The target is a (2Fe-2S)-binding protein from Sphingobacteriales bacterium UPWRP_1.

Target sequence: MDYNWVKIAGSLPEGKELIARNTVAQLLVQGKRLYLANFDGGYYAGDARCPHAGGAMDKGWLNEKGQIVCPLHRFCFNLETGQNTDGEGFSVQTYPIRQLPDGFYIGFPVRKWWFW

Starting antibody Fv, numbered sequentially along each chain: VH: QVQLVQSGGEVKKPGASVKVSCKASGYTFTDYFMSWVRQAPGQGLEWMGWISPLVGRTNYEQKFQGRVTMTTDTSTGTAYMELRSLTSDDTAVYYCAREFSEDEDDGYNEPFDVWGQGTTVTVSS VL: DIQLTQSPDSLAVSLGERATINCKSSQSLFFYQEGKNRLAWYQQKPGQPPKLLIYWASTRFSGVPDRFSGSGSGTDFTLTISSLQAEDVAVYYCQQYDPNRSTFGGGTKVDIK

All structures and effects on binding described here are computed predictions, not measurements.

## Variant 1: light 32 and 99

Changing light tyrosine 32 to serine and light proline 99 to arginine makes the antibody far less likely to bind, by the model. In the starting design, which is the baseline, Tyr32 rests against target Thr23 and Val24 and hydrogen-bonds to the Val24 backbone, while Pro99 lies against target Trp61. The variant has no reliable predicted placement, and either change could be responsible.

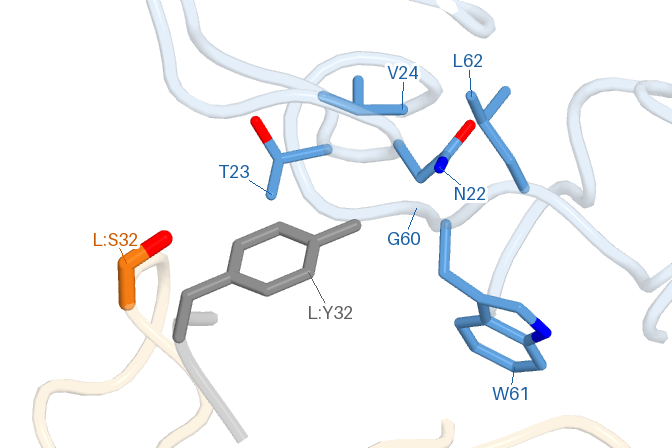
Light tyrosine 32 to serine near target Thr23, Val24 and Trp61, with the old side chain in gray, the new in orange and target residues in blue. Here and below, any dashes link polar atoms that lie close in one sampled model; some don't hold up in repeat predictions, and the text doesn't count them.

## Variant 2: heavy 109

Heavy asparagine 109 to tyrosine, in CDR-H3, is predicted to bind worse. Asn109 packs against target Arg74, which the larger ring only grazes. Light Asn100 also loses its hydrogen bond to the backbone of target Leu62, suggesting that the extra bulk disturbs the wider interface.

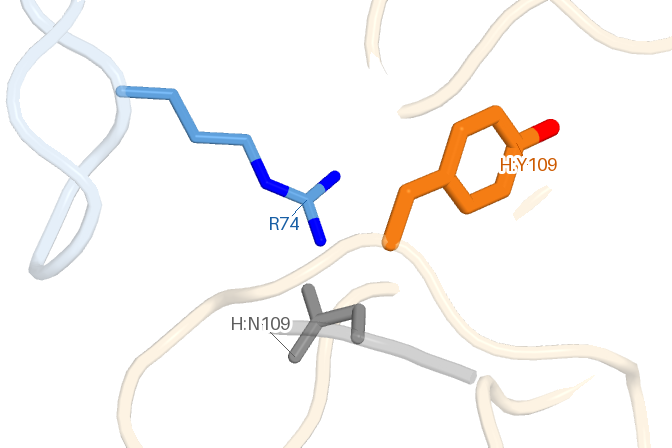
Heavy asparagine 109 to tyrosine beside target Arg74.

## Variant 3: light 32 and 99

With light tyrosine 32 and light proline 99 both changed to arginine, the design scores far below the baseline. The model cannot place it with confidence. Long, charged side chains may be poor substitutes for the rings that meet target Val24 and Trp61, although the two effects cannot be separated.

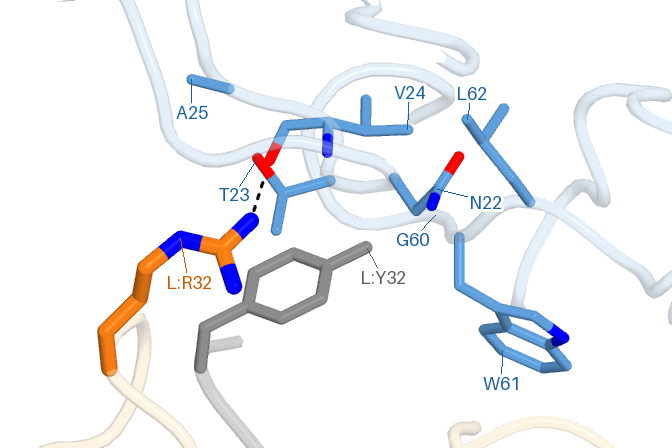
Light tyrosine 32 to arginine near target Thr23, Val24 and Trp61.

## Variant 4: heavy 33 and 107

Heavy phenylalanine 33 to methionine, together with heavy glycine 107 to threonine, is predicted to destabilize the complex. In the baseline, Phe33 of CDR-H1 presses against target His73 and Arg74, whereas Gly107 only brushes Pro71, Leu72 and Arg74. Losing the aromatic face or restricting the loop could each matter, but the variant's position is too uncertain to tell.

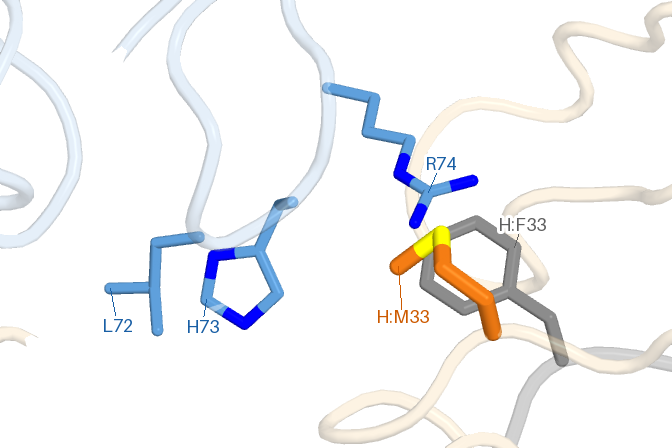
Heavy phenylalanine 33 to methionine beside target Leu72, His73 and Arg74.

## Variant 5: light 32

On its own, light tyrosine 32 to serine is predicted to bind far worse. No dependable arrangement emerges, so this change suffices for a loss like that of variant 1. Serine keeps a hydroxyl but probably lacks the reach and surface to cover target Thr23 and Val24 from CDR-L1.

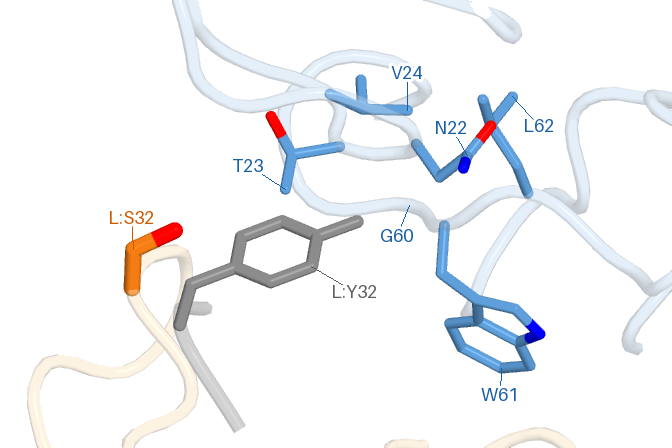
Light tyrosine 32 to serine, with target Asn22 to Val24 and Gly60 to Leu62.

## Variant 6: light 100

Light asparagine 100 to lysine scores far below the baseline. From CDR-L3, Asn100 hydrogen-bonds to target Trp61 and the Leu62 backbone and touches Asn63. The model finds no convincing placement with lysine, plausibly because a long side chain that only donates hydrogen bonds cannot replace a short amide that also accepts them.

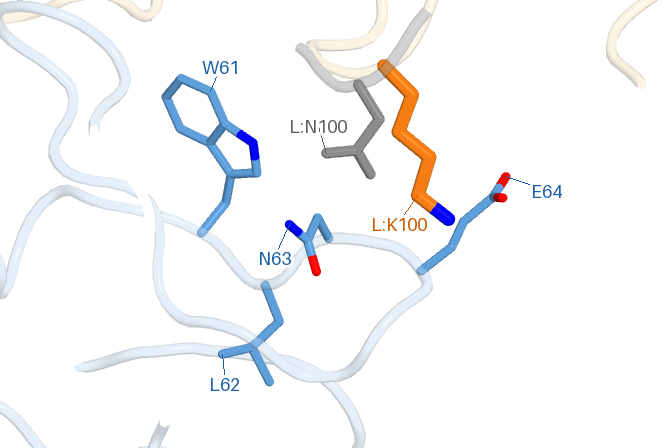
Light asparagine 100 to lysine beside target Trp61, Leu62, Asn63 and Glu64.

## Variant 7: heavy 107

Changing heavy glycine 107 to tyrosine makes binding more likely, by the model. Where glycine hardly reaches the target, tyrosine packs against Ala56, Lys59, Pro71 and Leu72. The added surface appears to outweigh the contact that neighboring heavy Tyr108 loses with target Pro71. This variant becomes the baseline.

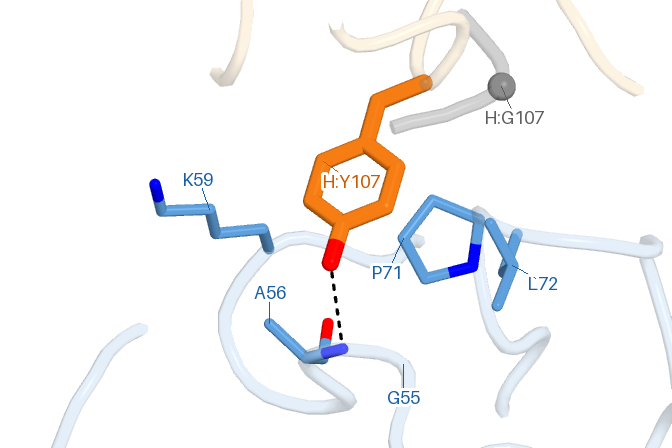
Heavy glycine 107 to tyrosine among target Ala56, Lys59, Pro71 and Leu72.

## Variant 8: heavy 106 and light 98

Heavy aspartate 106 to valine, with light aspartate 98 to leucine, is predicted to bind far better. Neither aspartate has a persistent target contact in the baseline. Val106 now sits against target Lys59 and Pro71, while Leu98 still makes no lasting contact.

The surrounding CDR-H3 contacts rearrange. Heavy Tyr107 gives up its packing on target Ala56, Lys59 and Pro71 but gains backbone hydrogen bonds with Pro71 and Arg74, and heavy Tyr108 returns to Pro71. Valine's nonpolar surface suits a proline ring and the hydrocarbon stem of lysine, yet Leu98 could help indirectly, so neither change earns sole credit. Both enter the baseline.

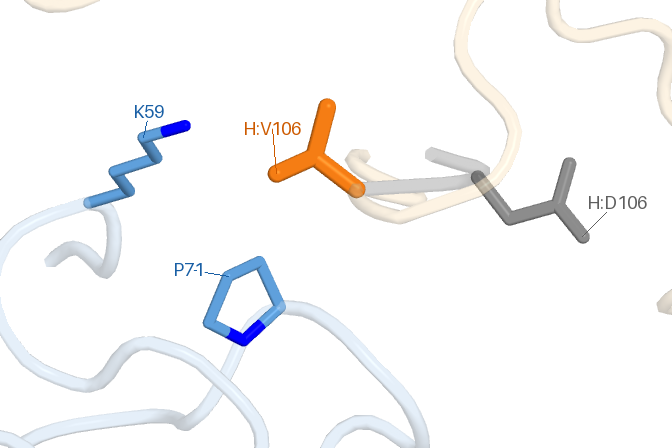
Heavy aspartate 106 to valine beside target Lys59 and Pro71, with the old binder laid onto the new pose.

## Variant 9: heavy 55 and 109

Combining heavy valine 55 to isoleucine with heavy asparagine 109 to tyrosine is predicted to destabilize the complex. Ile55 in CDR-H2 meets target His73 and Phe75 just as valine does. Tyr109 lies against target Trp61 and Arg74, where asparagine only skims Arg74, but heavy Tyr108 loses Pro71. As in variant 2, tyrosine here accompanies a lost contact elsewhere, though isoleucine may share the cost.

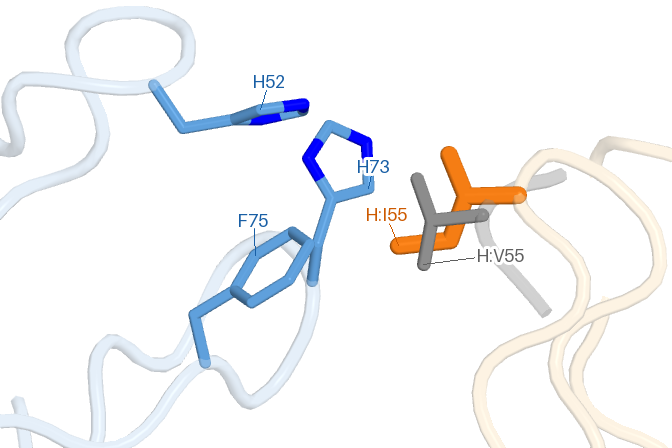
Heavy valine 55 to isoleucine near target His52, His73 and Phe75.

## Variant 10: heavy 107 and light 99

Heavy tyrosine 107 to glycine, with light proline 99 to aspartate, leaves the antibody far less likely to bind, by the model. The changes remove the rings that meet target Leu72 and Trp61, respectively. With no trustworthy structure for the variant, the loss cannot be divided between them.

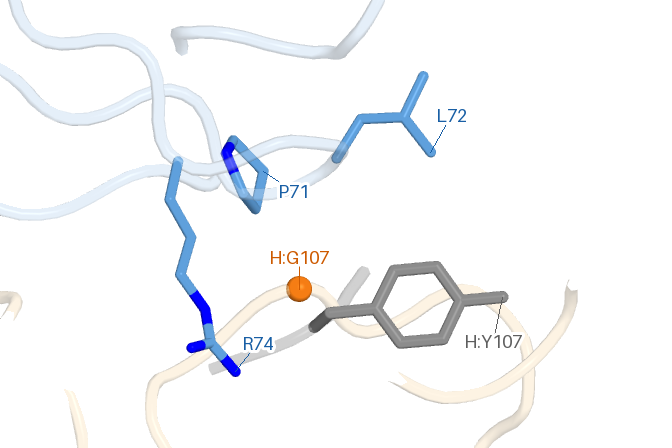
Heavy tyrosine 107 to glycine near target Pro71, Leu72 and Arg74.

## Variant 11: light 33

Light glutamine 33 to glycine is predicted to bind worse. Gln33 hydrogen-bonds to the backbones of target Val24, Asp58 and Gly60 and leans on Lys59. Glycine keeps none of these contacts, which suggests that the amide usefully bridges the target's strand and loop.

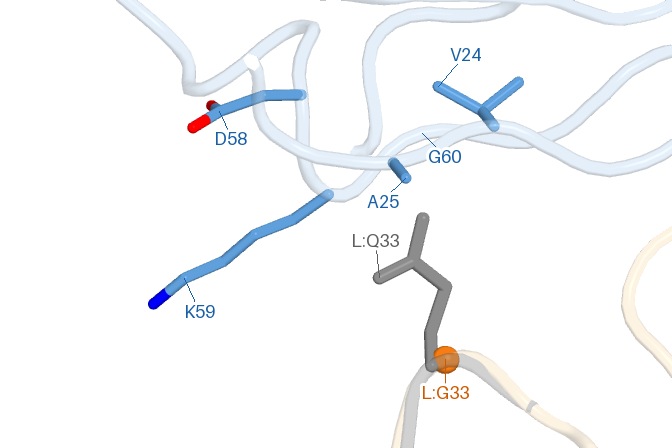
Light glutamine 33 to glycine near target Val24, Asp58, Lys59 and Gly60.

## Variant 12: heavy 107 and 110

Heavy tyrosine 107 to methionine, with heavy glutamate 110 to glutamine, scores below the baseline. Met107 preserves the packing on target Leu72 and the backbone hydrogen bonds with Pro71 and Arg74, and position 110 stays at the fringe of Arg74. Heavy Asn109 gains a hydrogen bond to Arg74, but heavy Val106 loses Pro71. That lost packing, or the removal of a negative charge near the arginine, may account for the result.

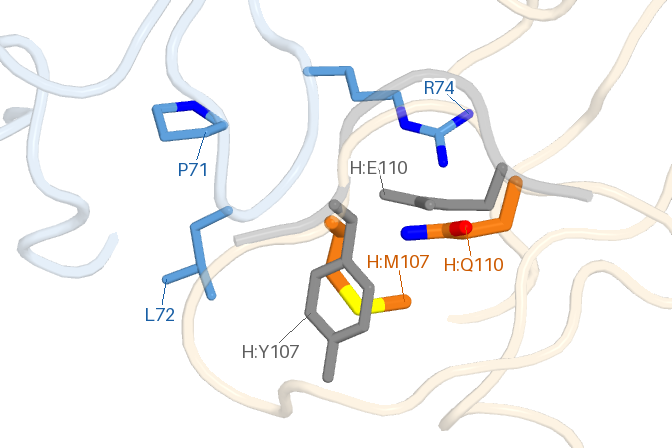
Heavy tyrosine 107 to methionine and heavy glutamate 110 to glutamine near target Pro71, Leu72 and Arg74.

## Variant 13: heavy 104 and 105

Changing heavy glutamate 104 to valine and heavy aspartate 105 to phenylalanine makes binding less likely, by the model. Before and after, both positions only graze target Leu72, and 105 also Pro71, so the hydrophobic side chains find no new packing. Heavy Arg57 stops packing against target Asp86, but the contacts offer no clear explanation.

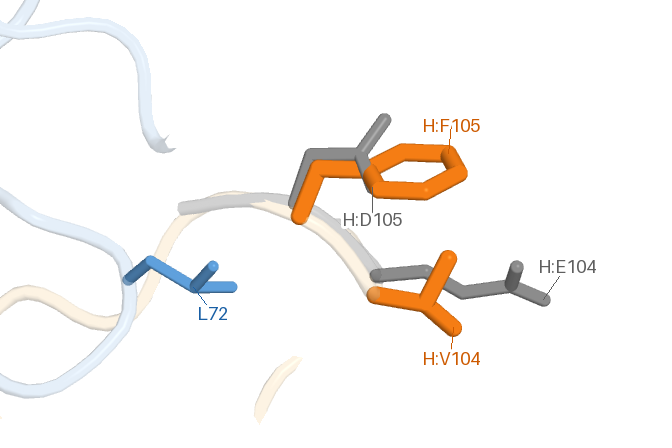
Heavy glutamate 104 to valine and heavy aspartate 105 to phenylalanine near target Leu72.

## Variant 14: light 99

Light proline 99 to aspartate, alone, is predicted to destabilize the complex greatly. It trades packing on target Trp61 for a negative charge close to target Glu64. Light Arg101 loses its salt bridge to Glu64, and light Asn100 its packing on Asn63 and Glu64, although heavy Asn109 gains a hydrogen bond to target Arg74. Repulsion probably contributes, but both arginine-bearing variants also score far lower, so proline's shape may itself matter.

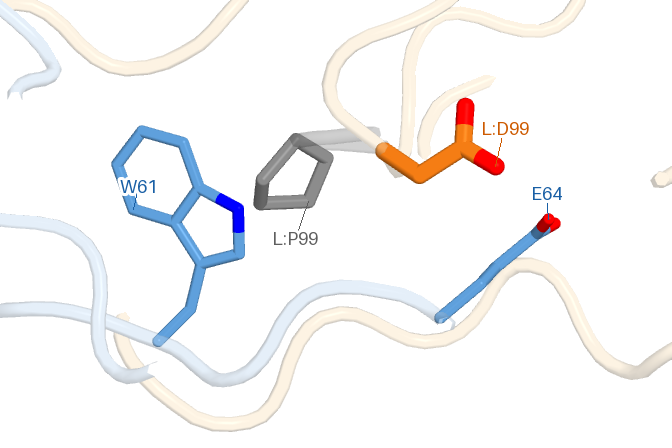
Light proline 99 to aspartate beside target Trp61 and Glu64.

## What the predictions favor

The best design is variant 8, carrying heavy glycine 107 to tyrosine, heavy aspartate 106 to valine and light aspartate 98 to leucine. Its interface is modelled with confidence, and it is predicted to bind far better than the starting design.

Final sequence: VH: QVQLVQSGGEVKKPGASVKVSCKASGYTFTDYFMSWVRQAPGQGLEWMGWISPLVGRTNYEQKFQGRVTMTTDTSTGTAYMELRSLTSDDTAVYYCAREFSEDEDVYYNEPFDVWGQGTTVTVSS VL: DIQLTQSPDSLAVSLGERATINCKSSQSLFFYQEGKNRLAWYQQKPGQPPKLLIYWASTRFSGVPDRFSGSGSGTDFTLTISSLQAEDVAVYYCQQYLPNRSTFGGGTKVDIK

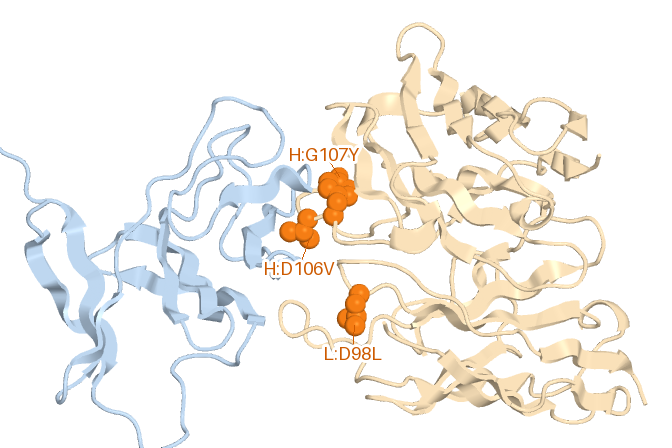
The final complex, with the target in pale blue, the binder in pale orange and side chains that differ from the start as orange spheres.

Around target Lys59, Pro71 and Leu72, the predictions favor nonpolar and aromatic packing from heavy Val106, Tyr107 and Tyr108, supported by backbone hydrogen bonds. Target His73, Arg74 and Phe75 are covered by heavy Phe33, Trp50, Leu54 and Val55, while heavy Glu99 and Arg57 form salt bridges with target Arg74 and Asp86, respectively. Most of this second group is retained without being tested.

On the light chain, the predictions favor a large aromatic at 32 against target Thr23 and Val24, and hydrogen-bonding amides at 33 and 100. Light Phe31 and Pro99 cover target Trp61, and light Arg101 complements target Glu64. They disfavor shrinking light 32 or 33, lysine at light 100, an acid at light 99, tyrosine at heavy 109, and hydrophobic replacement of the acidic pair at heavy 104 and 105, where it finds little to pack against.